# A Nanobody Along an Arginine-Bearing Strand

Let's begin with an arginine. It stood on a strand of our target, a HIRAN domain-containing protein from Pseudomonas, where the starting nanobody met both its charged side chain and its backbone. Every structure and outcome here was computed, not measured, and reflected how a model judged each interface.

The target: MSRRPSKLQRVDLPALTGRIRGTTGFGFHVVGESYFQVELRHIRNNMSVAYDNDLEAFIVTEPNNPHDENACAVYIDSFKVGYLPSDAARDYVTQMRGNGVFGESCFQIRAKLTGGFGERPKIGVMLNLPAGPD

The starting nanobody: ELQLVESGGGLVQAGGSLTVSCAASGDSFGFFTMGWSRQAPGKERELVAEIRLDGRTKYADTVKGRFTISRDNAKNTLYLQMNSLKPEDTAMYYCAAYEFEFGGTRYVHWGQGTQVTVSG

Predicted starting complex, target first:
Amino acid sequence: MSRRPSKLQRVDLPALTGRIRGTTGFGFHVVGESYFQVELRHIRNNMSVAYDNDLEAFIVTEPNNPHDENACAVYIDSFKVGYLPSDAARDYVTQMRGNGVFGESCFQIRAKLTGGFGERPKIGVMLNLPAGPD
Amino acid sequence: ELQLVESGGGLVQAGGSLTVSCAASGDSFGFFTMGWSRQAPGKERELVAEIRLDGRTKYADTVKGRFTISRDNAKNTLYLQMNSLKPEDTAMYYCAAYEFEFGGTRYVHWGQGTQVTVSG
């Protein structure tokens, strides 16, 4: 029996630390989604119309990331779909540490998908936060 | 916005038992750490019990072994079972739901409270 190469693999997330208080809008752009389009298309294809605007996302810190100890990955349905922008991730980790949240953490926040059609062929992810500082 | 409404308070004799409840609406209950705090007249509000999303609990030393916090996420309801009540337990009991600001500062949703009075 041959083992097929895995095309999609859910990742076991850390225990949920809490929920990030969202805003009334979805103004915060996730980055790096271009590397996770297989995952994002899967997520979109398995959404019901009733759930399209209210996805559960999870911000997971990656303190052992060899390229950026401040990296914060974003997951939907246990698939990585991108990262917080590097400046926002650094500020997030710094503030979490200052508030006593150390090491790896997992916070739930609401999200929605954008694009993936027409002139915006890649699917994007927006978090329920104000637009980040530019 | 999450709204919390406590109920079940009342007058009870020392040594008795009482359950207070907190009904949540307007948001998904299962994503919040929940807790009970109390405030007696002339005193600071104090944490009584806390239950995390994973079910782990924390109690004030003054209530350990007598009080039990529990949650029913399907009914969006938080409970506090209070046994072996003492006059010192007399207070307004507040339901709390904890969120975090982006960056980890806690934000607390409070209910309006339910009075528990222990006589004797």

That arginine was R19. Numbering ran sequentially along each chain, with no antibody scheme. The binder's D27 and E99 formed salt bridges with R19, while F31 and F32 lay against it. In CDR3, binder F100 made backbone hydrogen bonds with target R19 and R21, and binder F102 nestled among target I20, L84, Y92 and L129. Each step started from the best design so far, the incumbent.

## Step 1: E101T/F102Y

Binder E101 only grazed target I20 and R21, while F102 occupied that hydrophobic patch. With E101T/F102Y applied, predicted binding stayed about flat, and the starting design remained the incumbent.

The threonine was just as peripheral. The tyrosine kept target Y92 and L129 but let go of I20 and L84, while binder F100 traded target G18 for M96, N99 and V101. Gains and losses may have cancelled.

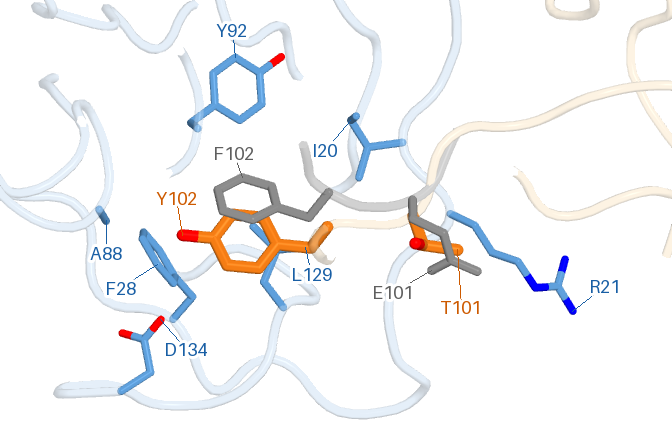
E101T/F102Y, with old side chains in gray, new ones in orange, and target residues including I20, R21, Y92 and L129 in blue. Here and below, any dashes link polar atoms that lie close in one sampled model; only those that persist from model to model count as bonds in the text.

## Step 2: D27R/E101Y

Here the binder's D27, the CDR1 partner of target R19, changed along with the lightly engaged E101. For the D27R/E101Y variant, computed binding strength shrank sharply, and the pair was dropped.

The model could not place this binder reliably. Putting an arginine opposite an arginine plausibly turned attraction into repulsion, though the tyrosine may have contributed.

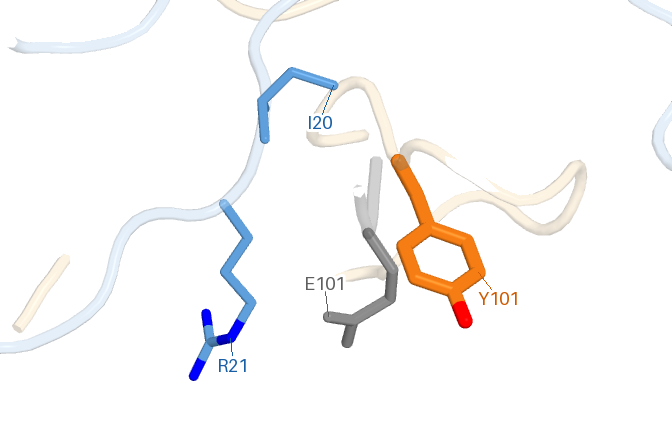
E101Y laid onto the earlier pose, beside target I20 and R21.

## Step 3: F100D/G103I

Binder F100 rested on target G18 and F107, and G103 hydrogen-bonded through its backbone to target M96 and N99. F100D/G103I in the binder left predicted binding roughly as it was, so the incumbent stayed.

The pose, however, shifted. Both positions lost their backbone bonds; the aspartate still touched target F107, and the isoleucine found D91. New contacts from CDR2 to target T17 and V101 may have compensated.

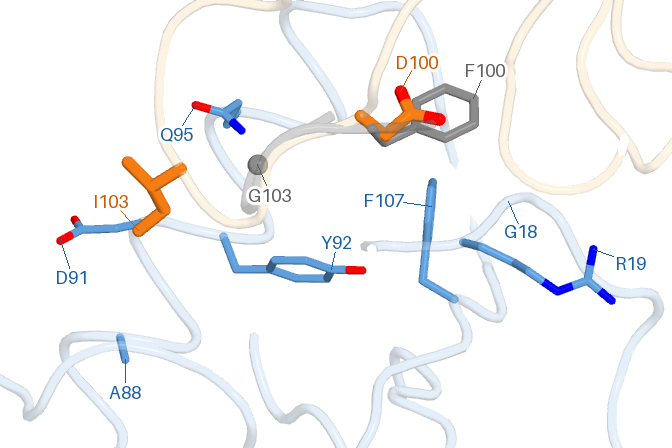
F100D/G103I with target residues including G18, R19, D91 and F107.

## Step 4: F32K/Y107N

Binder F32 lay against target R19, and binder Y107 against R21. The model weighed F32K/Y107N, and its verdict on binding was a large loss. Neither replacement was kept.

No dependable pose emerged. Aromatic rings can lie flat along arginine side chains; this pair removed such surfaces and probably brought a positive charge near R19.

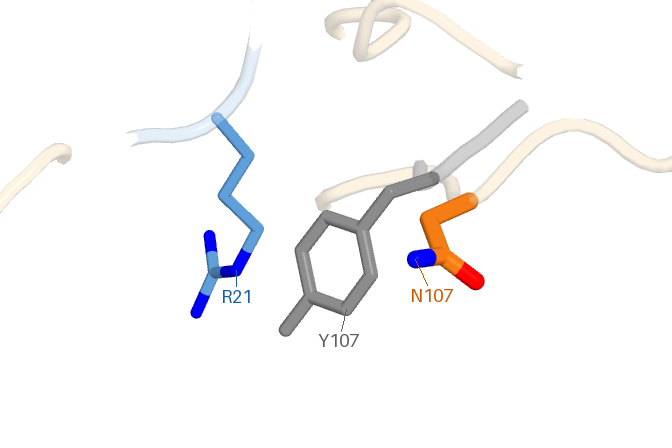
Y107N laid onto the earlier pose, next to target R21.

## Step 5: F32L/L53Q

Binder F32 touched target R19, and L53, in CDR2, touched target L16. The binder was changed by F32L/L53Q, and what followed was a large predicted enhancement of binding. This became the incumbent.

Both new side chains kept the old partners, but their surroundings changed. Binder S28 reached target R19, F31 reached F58, and E101 took over E99's salt bridge to R21, while D27 lost its bridge to R19. Perhaps the loops settled more comfortably, though neither replacement could be credited alone.

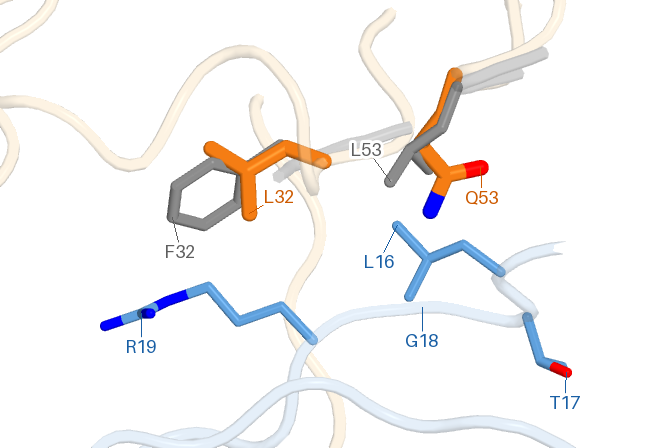
F32L/L53Q beside target L16, T17, G18 and R19.

## Step 6: D27Y/L32I

Binder D27 now merely brushed target Y51, and L32 leaned on R19. Were the binder to take on D27Y/L32I, the model predicted, the result would be a severe loss of binding. The incumbent stood.

Without a trustworthy pose, contacts offered no explanation. Isoleucine's branching near the backbone might have fitted poorly, or the tyrosine's bulk might have disturbed CDR1.

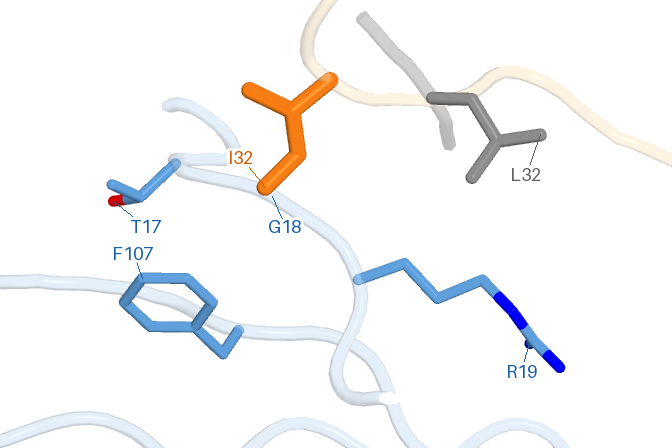
L32I laid onto the earlier pose, with target T17, G18, R19 and F107.

## Step 7: F100D/F102M

Binder F100 still paired with the target's arginine strand, and F102 still filled the hydrophobic patch. When F100D/F102M was applied, predicted binding went far down, and the variant was set aside.

Its placement was uncertain. F100D had been tolerated in step 3, on a different background with F102 intact, so losing both rings together may have been the trouble.

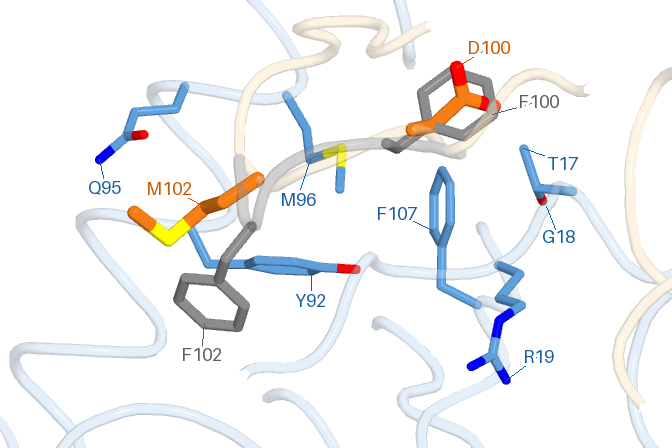
F100D/F102M laid onto the earlier pose, among target residues including R19, Y92, M96 and F107.

## Step 8: Q53L/E101T

Binder Q53 contacted target L16, and E101 formed a salt bridge with R21. For the Q53L/E101T variant, modelled binding strength shrank, and the incumbent held.

The restored leucine still touched L16, but the threonine only skimmed target I20 and M96. Binder G103 lost its backbone bond to M96, although F102 gained target F28. The cost could have come from the lost polar contacts, the lost glutamine, or both.

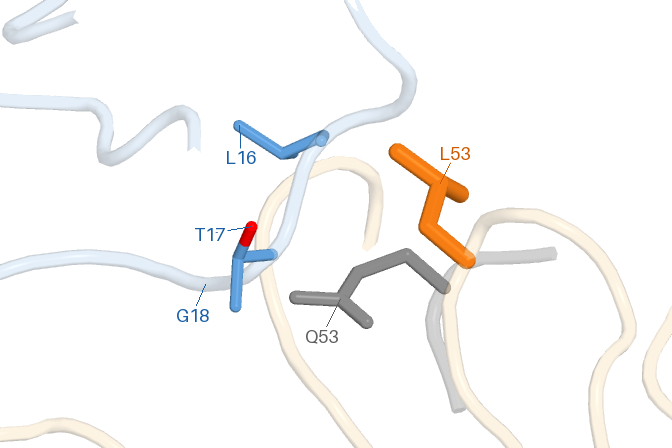
Q53L beside target L16, T17 and G18.

## Step 9: L32R/F102L

We return to binder L32, against target R19, and F102, in the patch around target Y92. L32R/F102L in the binder greatly weakened predicted binding and went no further.

The model settled on no clear arrangement. The new arginine may have repelled R19, and leucine may have filled the patch less well than a ring.

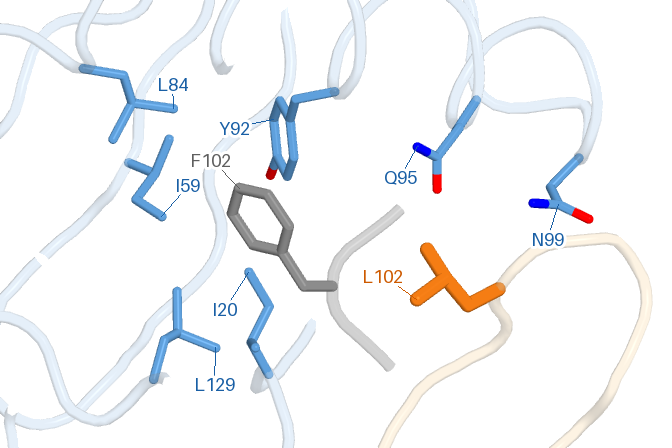
F102L laid onto the earlier pose, with target residues including I20, L84, Y92 and L129.

## Step 10: G30R/E101T

Binder G30, in CDR1, had no steady partner, while E101 still bridged to target R21. On G30R/E101T, the computed verdict was a gain in binding, giving us a new incumbent.

The arginine formed a salt bridge with target E56. The threonine again gave up R21, and binder F102 again picked up target F28. Since E101T had also accompanied a flat result and a loss, the new charge pair seemed the likelier source, although G30R was never tried alone.

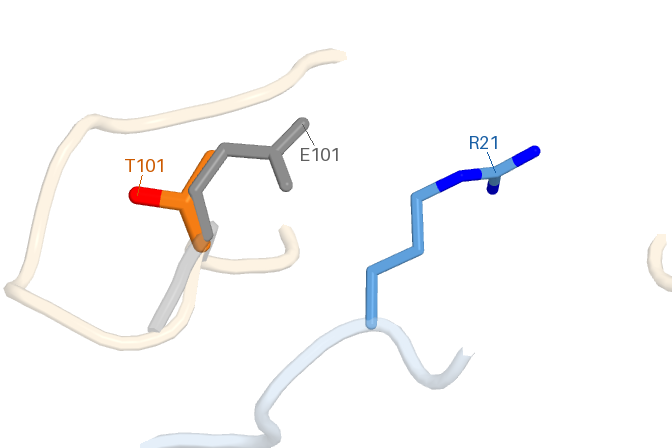
E101T next to target R21.

## Step 11: T33I/G103N

Binder T33, in CDR1, made no lasting contact, and G103 bonded through its backbone to target M96 and N99. The binder was changed by T33I/G103N, and an enhancement of predicted binding followed. Both replacements were carried forward.

The isoleucine just brushed target T17. The asparagine kept the bond to N99, gave up the one to M96, and rested against Q95. That added surface on the target's helix may have helped, but the two effects were not separated.

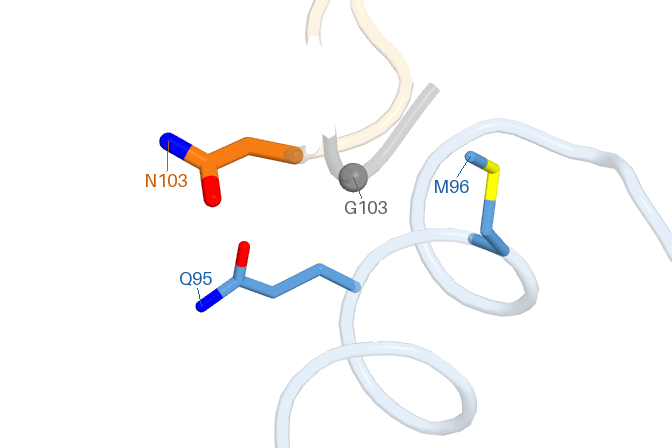
G103N with target Q95 and M96.

## Step 12: L32W/F102G

Binder L32 lay on target R19, and F102 sat among I20, F28, L84, Y92 and L129. Were the binder to take on L32W/F102G, the expected result would be a steep loss of binding, so the incumbent remained.

There was no reliable pose to inspect. Glycine presumably left the hydrophobic patch uncovered, and tryptophan may have crowded R19.

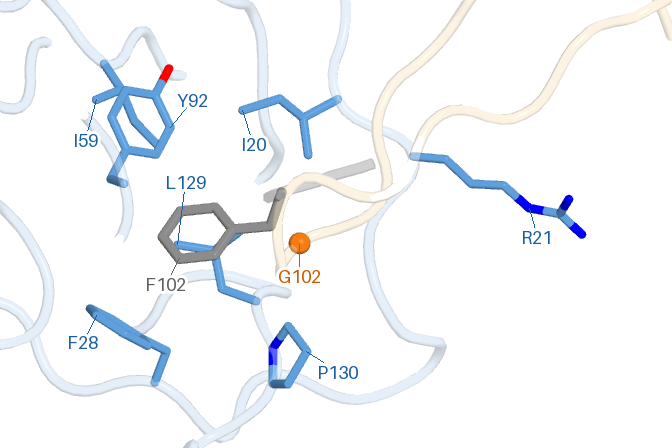
F102G laid onto the earlier pose, with target residues including I20, F28, Y92 and L129.

## Step 13: D27H/F102I

By now binder D27 formed a salt bridge with target R110, close to the like-charged target D54, and F102 remained in its patch. With D27H/F102I applied, predicted binding went down, and the pair was discarded.

The histidine found no steady partner. The isoleucine kept target I20, Y92 and L129 but missed F28 and L84. Either the lost bridge or the shorter reach could have accounted for the decline.

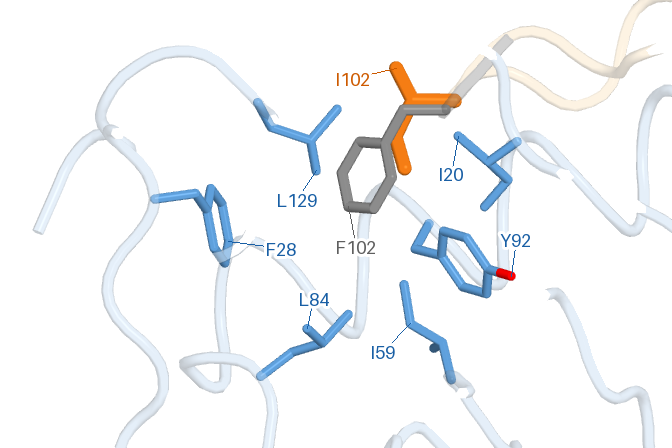
F102I among target I20, F28, I59, L84, Y92 and L129.

## Step 14: F31W/H109K

Binder F31 spread across target L16, R19, E56, F58 and Q108, while H109, in CDR3, hardly reached R21. For the F31W/H109K variant, computed binding strength shrank, and the incumbent was retained.

The tryptophan kept the same neighbours, so its contacts explained little. The lysine made no steady contact, and binder E99 lost the salt bridge to target R21 that it had regained. An added positive charge may have disturbed that pairing.

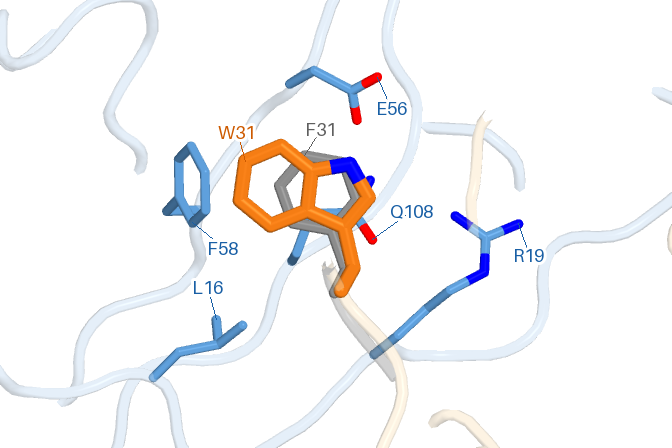
F31W with target L16, R19, E56, F58 and Q108.

## Step 15: D27Y/Q53I

Binder D27 paired with target R110, and Q53 rested on L16. D27Y/Q53I in the binder weakened predicted binding and was not adopted.

The isoleucine touched target G18 as well as L16, but the tyrosine forfeited the salt bridge and only grazed R19, from which binder S28 withdrew. The CDR1 losses may have outweighed the extra packing, or position 53 may have suited a polar side chain better.

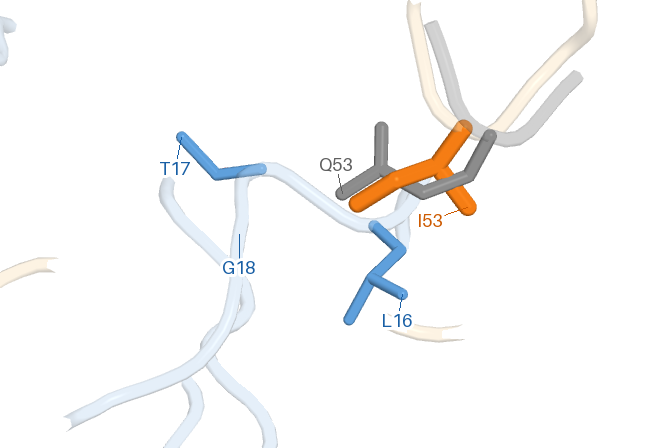
Q53I beside target L16, T17 and G18.

## What the predictions favored

The best design was the incumbent from step 11. It carried G30R/F32L/T33I/L53Q/E101T/G103N, ranked far above the start in predicted binding, and had a confidently modelled interface.

Its sequence: ELQLVESGGGLVQAGGSLTVSCAASGDSFRFLIMGWSRQAPGKERELVAEIRQDGRTKYADTVKGRFTISRDNAKNTLYLQMNSLKPEDTAMYYCAAYEFTFNGTRYVHWGQGTQVTVSG

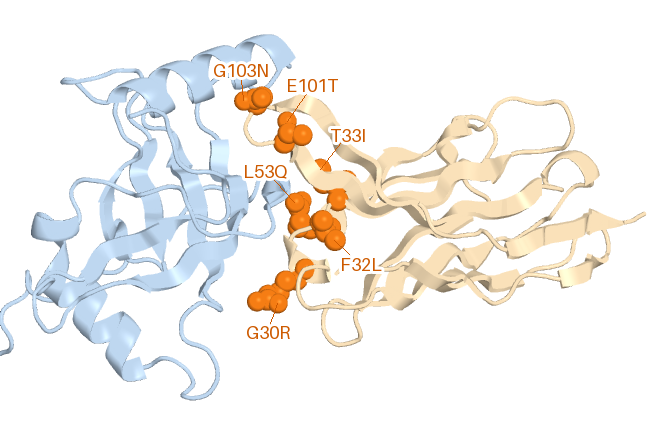
The whole final complex, with the target in pale blue, the binder in pale orange, and side chains that differ from the start as orange spheres.

So what did this target want? In CDR3, the predictions favored an aromatic ring at binder position 102, covering target I20, F28, L84, Y92 and L129. Tyrosine appeared tolerable, whereas every pair that removed the ring fared worse. Binder F100 paired its backbone with target R19 and R21, although one shifted pose managed without it. The binder's acidic E99 met both arginines, its aromatic Y107 lay on R21, and its N103 reached the helix at Q95 and N99.

In the other loops, the favored binder had phenylalanine at 31 and leucine at 32 against target R19, aspartate at 27 near R110, and glutamine at 53 on L16, with binder R52 hydrogen-bonding to the backbone of L16 and T17. Arginine at 30 accompanied a gain, though its bridge to target E56 was not among the final contacts.

The predictions argued against giving up the acid at 27, shrinking 102, or putting a positive, oversized or beta-branched side chain at 32. Because replacements always came in pairs, each of these preferences remained an inference.